Engineer: The target is beta-glucoside kinase from Listeria: MELLVFDFGGTSVKGGVFQTDKLVDTFSFPTPKTWTEMKALLKKEQDKRQTTYAFKGVAISAPGVVLNEEGIIDGISAIPYIHHFPIKQELIDLFELPVAMINDANAAGMAEALLGAAKGLKRVLFLILGTGVGGVFIQDGQLYVGKHGYAGEYGMIFLEGEKTFSDLGTVVRLVERYSEQTNEATENLSGEIIFERAKNGDQIAQDEIQKFYRTLALGIFNLQVAFDPDCIVLGGGISSRATFLDEIKAEMKAFLKEKEWEYFAPELRQCAFQNQANLIGAVEYFKSIQK

The starting design is a 92-residue minibinder: EEKEVEIYIEFEKDGKKIKLRLEFKFDNEEDEEIAKEFKDKIERMAEYTSNDEEKLIRRIKNILINFLKQLSEDYKEEYEEEIKEALEKLSR

This is the structural model for those sequences.
């Protein structure tokens, strides 16, 4: 089965051809300003390849609240013109092929659950740690998206009064808190810099990193008891830090021991995919709804 | 010569008829095309979501927010207040 796949991003659209069991013939173009231009560019990529491949369908990863059955993308994103109209039908008309659409974070979770770090497991929770916190729960290869499509907004969970998991538990917020305490401009800082300073004795960096890991442990614990999954896969930029998985496992172990709650210990794993997760996940989603 | 795009929607909420009319004028084709695309979305969505008034209103508000975000900076500043007033009217 050959599929054309696109990942709609705010800066660029990425795509490729899924052939049997891997992505080939990958490409990208800058995200245009209008829906009319977007359709033209998408069709152009199909036309270039229509004599080389026999596409059976098109898989789309997109930002926002992607409602594949209704054929609409709700919400707001960096691509304003893809929302709140029957975009799926327009894409079906454009490509003259079946189309499936999935949210970008849900796509990444599908990739990890079916082909990546949690392959073979029945109940998988994917937690993505980016500029905000998000994720998805996958059971038996099927996404749980909820009544309104916003299941997986784990960053909205309150962890400290009315401060959310996203307010406290990201590298962006770690950098902001450190910047405020040191009066150093955020433009001169990064997570990597703060971790190195902590290693070299910077007490403010050490305290903020401890708060960061404690927040992650609390958020992960809440998800663990709410979903009781086989594993929780950790994605996002921070997860590529070589020691990150060991560091969060240590904080989780300490937290659980302090509470005498070791029975609830999660199985934590690092994501396997990086740049192609959304494309792979969109394809796997397309395949999952065929049957 | 200025290019004009009018957005008009009418629907019922709690037995009340809500009417919204917005008019935009642009001196370039790029902002005009953006406005025409969003006009089509708003008018089509007002027709599509008749059995869930709160969902319809939420989608229309989000289309207006997205429209404002897509405009060039000068027109974004020019129409921000009018769109804010429309959002408030839809929230009543």
């Amino acid at each position: 089965m050959e599929l054309l796949v696109f990942d709609f991003g705010g800066t660029s659209v990425k795509g490729g051809v899924f052939q049997t069991d891997k992505l080939v013939d990958t490409f990208s173009f800058p995200t245009p300003k209008t829906w009319t231009e977007m359709k033209a560019l998408l069709k152009k990529e199909q036309d270039k390849r229509q004599t080389t491949y026999a596409f059976k369908g098109v898989a789309i990863s997109a930002p926002g609240v992607v409602l594949n059955e209704e054929g609409i993308i709700d919400g707001i994103s960096a691509i304003p013109y893809i929302h709140h109209f029957p975009i799926k039908q327009e894409l079906i008309d454009l490509f003259e092929l079946p189309v499936a659409m999935i949210n970008d974070a849900n796509a990444a979770g599908m990739a990890e659950a079916l082909l990546g770090a949690a392959k073979g497991l029945k109940r998988v929770l994917f937690l993505i740690l980016g500029t905000g916190v998000g994720g998805v729960f996958i059971q038996d290869g099927q996404l749980y998206v909820g009544k309104h499509g916003y299941a997986g907004e784990y960053g909205m969970i309150f962890l400290e009064g009315e401060k959310t998991f996203s307010d406290l538990g990201t590298v962006v917020r770690l950098v902001e808190r450190y910047s405020e305490q040191t009066n150093e401009a955020t433009e001169n800082l990064s997570g990597e810099i703060i971790f190195e300073r902590a290693k070299n004795g910077d007490q403010i960096a050490q305290d903020e990193i401890q708060k960061f890991y404690r927040t992650l442990a609390l958020g992960i614990f809440n998800l663990q008891v709410a979903f009781d999954p086989d594993c929780i896969v950790l994605g996002g930029g921070i997860s590529s830090r070589a020691t990150f998985l060991d560091e969060i496992k240590a904080e989780m172990k300490a937290f659980l021991k302090e509470k005498e709650w070791e029975y609830f210990a999660p199985e934590l794993r690092q994501c396997a995919f990086q740049n192609q997760a959304n494309l792979i996940g969109a394809v796997e989603y397309f395949k999952s709804i065929q049957k | 010569e200025e290019k004009e795009v009018e957005i008009y929607i009418e629907f019922e909420k709690d037995g009340k008829k809500i009417k919204l009319r917005l008019e935009f004028k642009f001196d370039n084709e790029e902002d005009e095309e953006i406005a025409k695309e969003f006009k089509d979305k708003i008018e089509r969505m007002a027709e599509y979501t008749s059995n869930d008034e709160e969902k319809l209103i939420r989608r229309i508000k989000n289309i207006l927010i997205n429209f404002l975000k897509q405009l060039s900076e000068d027109y974004k500043e020019e129409y921000e207040e009018e769109i804010k007033e429309a959002l408030e009217k839809l929230s009543r």

Where do they meet?

Analyst: The binder's first two helices lie across the target's Lys33 to Thr36, Glu70 to Asp74, and Pro80 to Pro86. The site mixes ring-bearing side chains with acidic groups and accessible backbone. All binding effects here are estimated from computed structures, and none has been tested experimentally.

Engineer: The first candidate is R44A, in helix 1, where the binder's Arg44 forms a salt bridge with the target's Glu90. What happens?

Analyst: It is predicted to boost binding and becomes the running best. Ala44 only grazes the target's Pro86. The binder's Met45 gains contact with Ile72 and its Arg59 a hydrogen bond to His84, while some packing against the target's Pro80, Ile72 and Ile76 disappears elsewhere. A small side chain may let the helix settle in a way that outweighs the salt bridge.

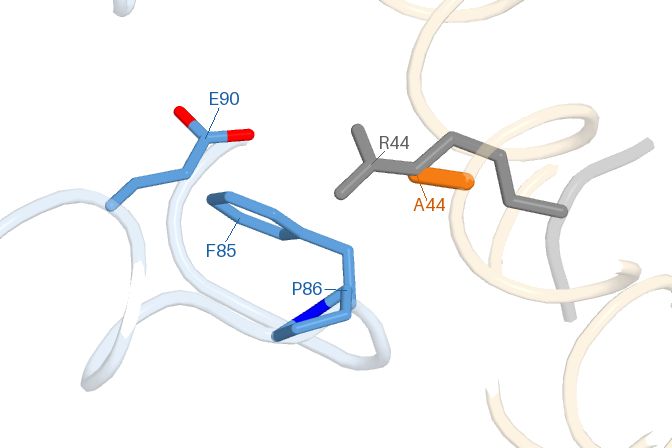
R44A beside the target's Phe85, Pro86 and Glu90, with the old side chain gray, the new one orange and target residues blue. The close-ups each come from a single predicted structure, whose polar contacts are dashed; the discussion ignores those that don't recur across predictions.

Engineer: What about D27S? The binder's Asp27 is in a loop, with no lasting target contact.

Analyst: Predicted binding is essentially unchanged, so the running best stays. Serine makes no stable contact either, which probably explains the indifference.

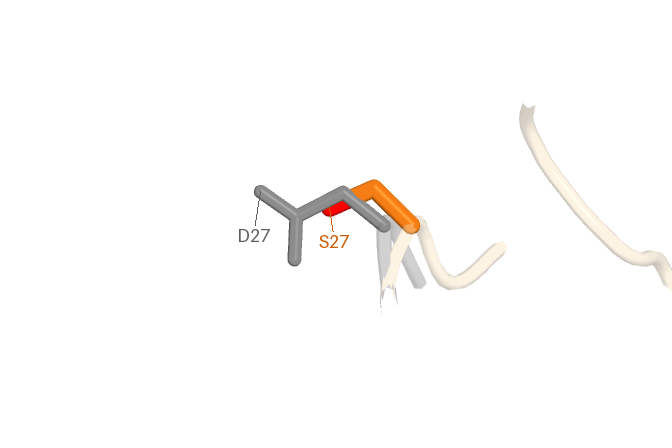
D27S, with no target residue near enough to be drawn.

Engineer: Take M45Q, R59Y and I63L together. In helix 1, Met45 touches the target's Ile72. In helix 2, Arg59 pairs with the target's Glu70 and Asp74 and hydrogen-bonds to and rests against His84, which the binder's Ile63 also touches.

Analyst: The modelled interface improves, and all three substitutions carry forward. Gln45 hydrogen-bonds to the backbone of the target's His84. Tyr59 gives up the salt bridges but hydrogen-bonds to Glu70 and lies against Ile72 and His84, while Leu63 keeps the His84 contact. Elsewhere, the binder's Glu37 and Lys41 gain contacts with Thr34 and Trp35, and packing against the target's Tyr81 and a bond to its Lys33 backbone are lost. Combining ring packing with hydrogen bonds may suit this partly polar patch, but no single substitution can take the credit.

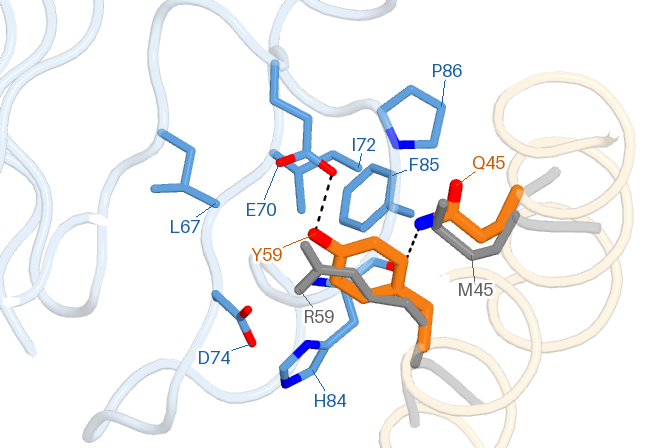
R59Y and M45Q among the target's Leu67, Glu70, Ile72, Asp74, His84, Phe85 and Pro86.

Engineer: How does E37D fare? Glu37, in helix 1, nestles against the target's Thr34 and Trp35, hydrogen-bonding to Thr34, Thr36 and the backbone of Trp35 and Thr36.

Analyst: It is predicted to weaken binding sharply and is dropped. Asp37 keeps its bonds to Thr36 and the Trp35 backbone but loses the rest. Aspartate has the same charge and is one methylene shorter, so reach is the likely problem.

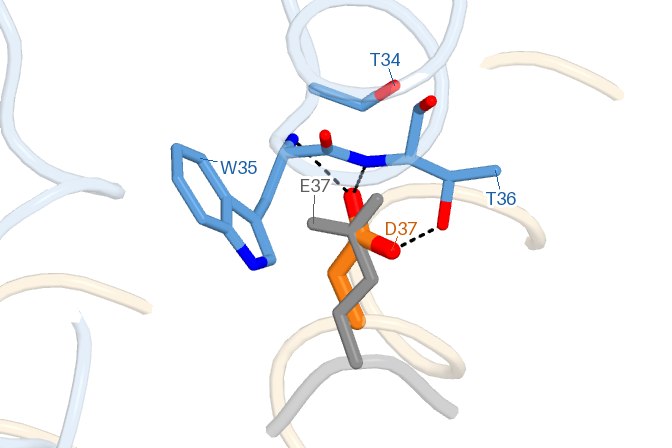
E37D with the target's Thr34, Trp35 and Thr36.

Engineer: And L63S, where the binder's Leu63 rests against the target's His84?

Analyst: That candidate is far inferior by the score, so leucine stays. The prediction yields no reliable binding arrangement, leaving the new contacts unknown. A small polar serine plausibly cannot supply the nonpolar surface that leucine or isoleucine offers the histidine ring.

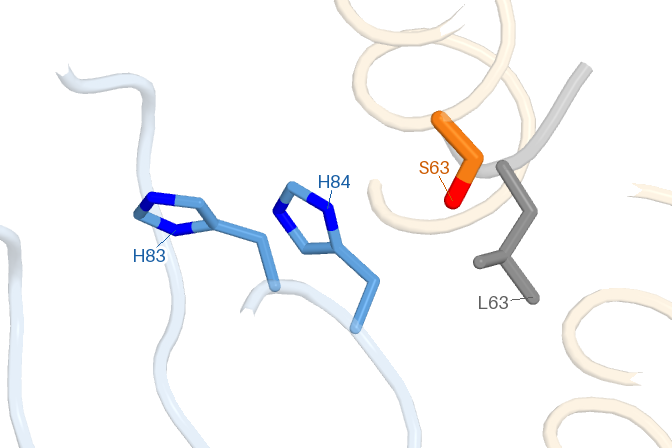
L63S near the target's His83 and His84.

Engineer: Consider Y59F. The binder's Tyr59 hydrogen-bonds to the target's Glu70 and touches Ile72 and His84.

Analyst: This is predicted to diminish binding, and tyrosine is retained. Phe59 preserves the ring contacts but cannot bond to Glu70. Since the side chains differ only by a hydroxyl, that bond appears to matter.

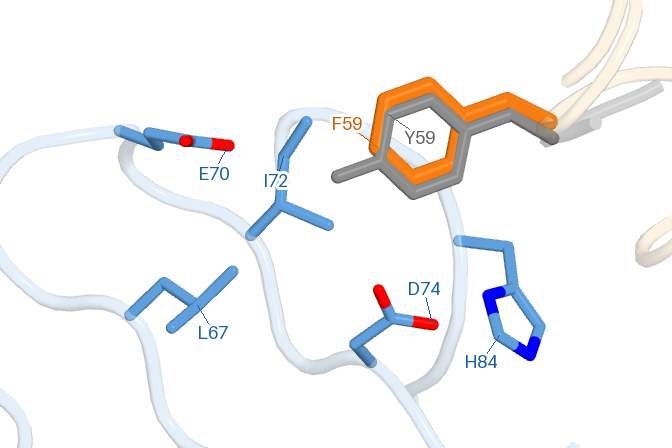
Y59F with the target's Leu67, Glu70, Ile72, Asp74 and His84.

Engineer: What does K41R do? Lys41, in helix 1, lies along the target's Trp35 and Phe85 and hydrogen-bonds to the Tyr81 backbone.

Analyst: The modelled interface deteriorates badly, and the running best stands. The binder's placement becomes too uncertain to describe contacts. Perhaps lysine's slim chain fits beside the aromatic rings and delivers its amine to the backbone, where arginine's broader tip does not fit.

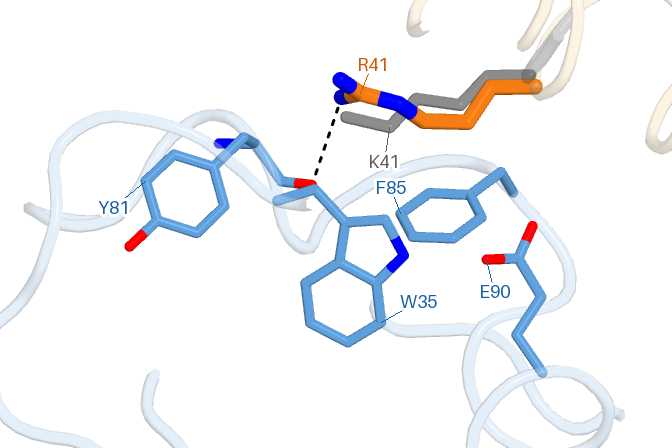
K41R near the target's Trp35, Tyr81, Phe85 and Glu90.

Engineer: Now Y48L, also in helix 1. Tyr48 hydrogen-bonds to the backbone of the target's Glu70 and contacts Ile72 and Pro86.

Analyst: It is predicted to weaken binding and is not kept. Leu48 touches only Pro86. Being shorter and lacking a polar tip, it probably cannot span the distance to Glu70 and Ile72.

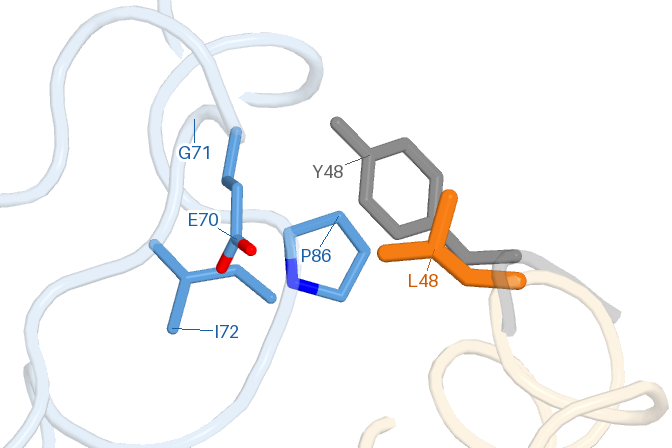
Y48L with the target's Glu70, Gly71, Ile72 and Pro86.

Engineer: What about Q70M? The binder's Gln70, in helix 2, sits against the target's Pro80.

Analyst: The candidate is superior by the score and becomes the running best. Met70 keeps Pro80 and also reaches the target's Tyr81. Glutamine was making no hydrogen bond to the target here, so a flexible nonpolar chain likely suits these rings better at little cost.

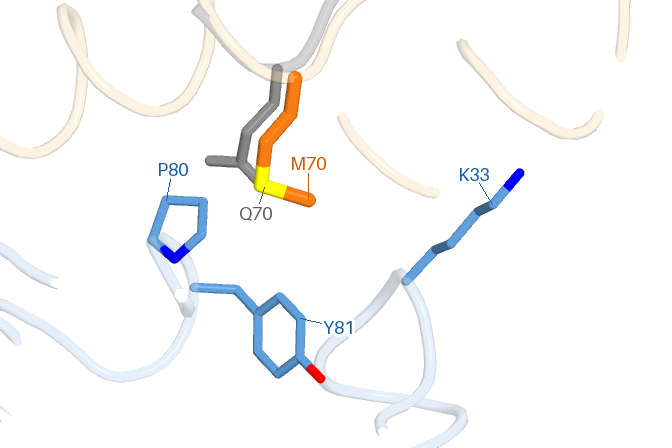
Q70M with the target's Lys33, Pro80 and Tyr81.

Engineer: How about Y48F? The binder's Tyr48 still bonds to the target's Glu70 backbone and touches Ile72 and Pro86.

Analyst: The modelled interface deteriorates, so Tyr48 stays. Like leucine, phenylalanine keeps only Pro86, and the binder's Ala44 also loses its contact with that proline. A ring alone seems insufficient: the hydroxyl may anchor the side chain where it can also meet Ile72.

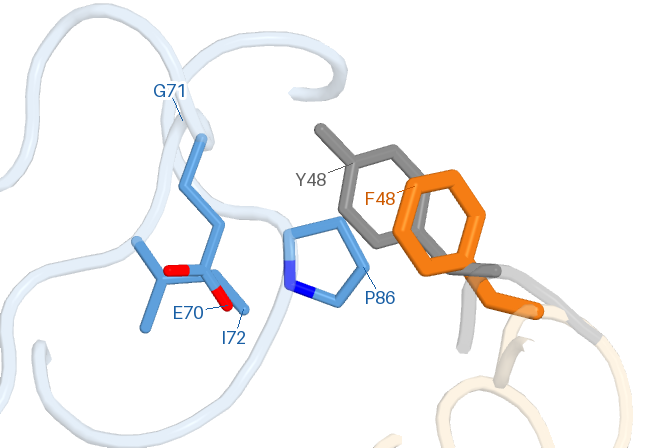
Y48F with the target's Glu70, Gly71, Ile72 and Pro86.

Engineer: And E2I? The binder's Glu2 lies in a loop and has no persistent contact with the target.

Analyst: It is predicted to diminish binding and is set aside. Ile2 has no such contact either, so the interface contacts do not explain the result.

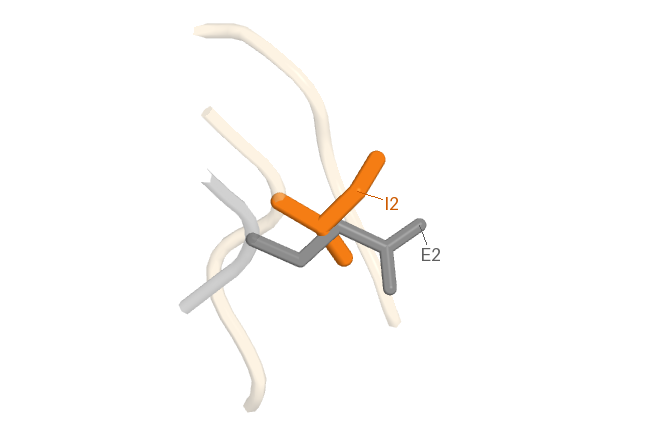
E2I, with no target residue close enough to be shown.

Engineer: What does E37D do with Met70 in place? The binder's Glu37 now touches the target's Thr34, Trp35 and Thr36, with the same hydrogen bonds as before.

Analyst: It is inferior by the score, though less severely than earlier, and glutamate remains. Asp37 bonds to Thr36 and the backbone of Trp35 and Thr36, but loses the Thr34 bond and the packing. Again the shorter chain seems unable to engage the whole stretch.

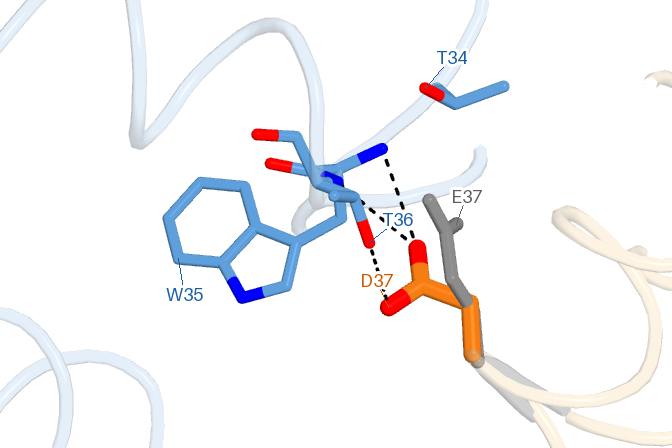
E37D beside the target's Thr34, Trp35 and Thr36.

Engineer: Take A44I. The binder's Ala44 is in contact with the target's Pro86.

Analyst: This is predicted to weaken binding greatly, so alanine stays. Ile44 still touches Pro86, and the binder's Glu30 gains a salt bridge to the target's Lys33, but Tyr48 loses its contact with the target's Ile72. The branched side chain may crowd the helix out of position. With arginine also faring worse than alanine, the position seems to favor a small residue.

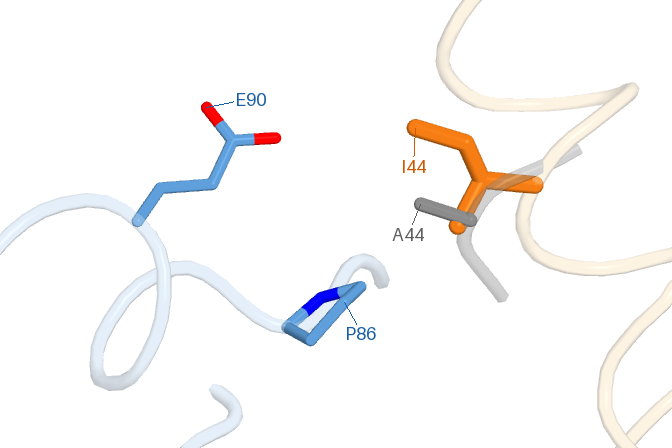
A44I with the target's Pro86 and Glu90.

Engineer: What about E37D, N62G and D74E together? Glu37 engages the target's Thr34 to Thr36, and Asn62, in helix 2, touches the target's His84. The binder's own Asp74, in helix 3, has no lasting target contact.

Analyst: The modelled interface deteriorates, and none of them is kept. Asp37 retains Trp35 packing and its bonds to Trp35 and Thr36 but again loses Thr34. Gly62 only brushes His84, Glu74 makes no stable contact, and the binder's Glu30 gains a salt bridge to the target's Lys33. E37D is unfavorable alone, and glycine can loosen a helix, but their shares cannot be separated here.

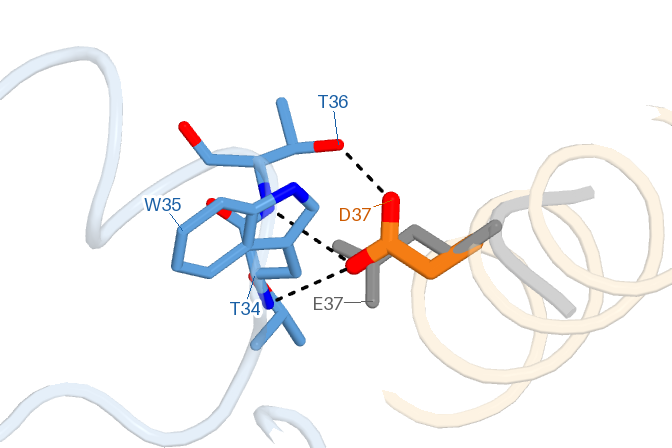
E37D against the target's Thr34, Trp35 and Thr36.

Engineer: Which design comes out best overall?

Analyst: The one carrying R44A, M45Q, R59Y, I63L and Q70M. It is predicted to bind far better than the start, with a confidently modelled interface. Its sequence is: EEKEVEIYIEFEKDGKKIKLRLEFKFDNEEDEEIAKEFKDKIEAQAEYTSNDEEKLIRYIKNLLINFLKMLSEDYKEEYEEEIKEALEKLSR

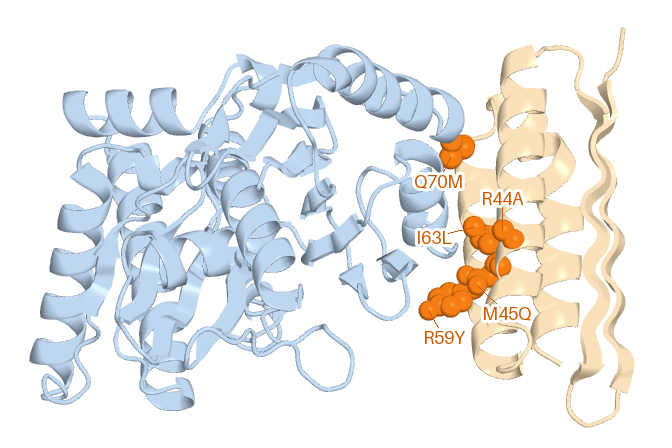
The whole final complex, with the target pale blue, the binder pale orange and side chains that differ from the start as orange spheres.

Engineer: So what does this target want from a binder?

Analyst: In helix 1, the predictions favor glutamate at 37, long enough to engage the target's Thr34 to Thr36, and lysine at 41, lying against Trp35 and Phe85 while bonding to the Tyr81 backbone. They favor a small residue at 44, beside the target's Pro86, and tyrosine at 48, bonding to the Glu70 backbone.

In helix 2, they favor another tyrosine at 59, for the target's Glu70, Ile72 and His84, a nonpolar residue such as leucine at 63 against His84, and methionine at 70 over Pro80 and Tyr81. The binder's Gln45, Asn62 and Asn66 add contacts around the target's His84 and Pro80, and its Lys55 and Arg58 form salt bridges with the target's Glu70 and Asp74, though none was varied alone.

The predictions argue against shortening Glu37, putting arginine at 41, adding bulk at 44, placing serine at 63, or removing either tyrosine's hydroxyl. At this site, even swaps that preserve charge or keep a ring can lower predicted binding.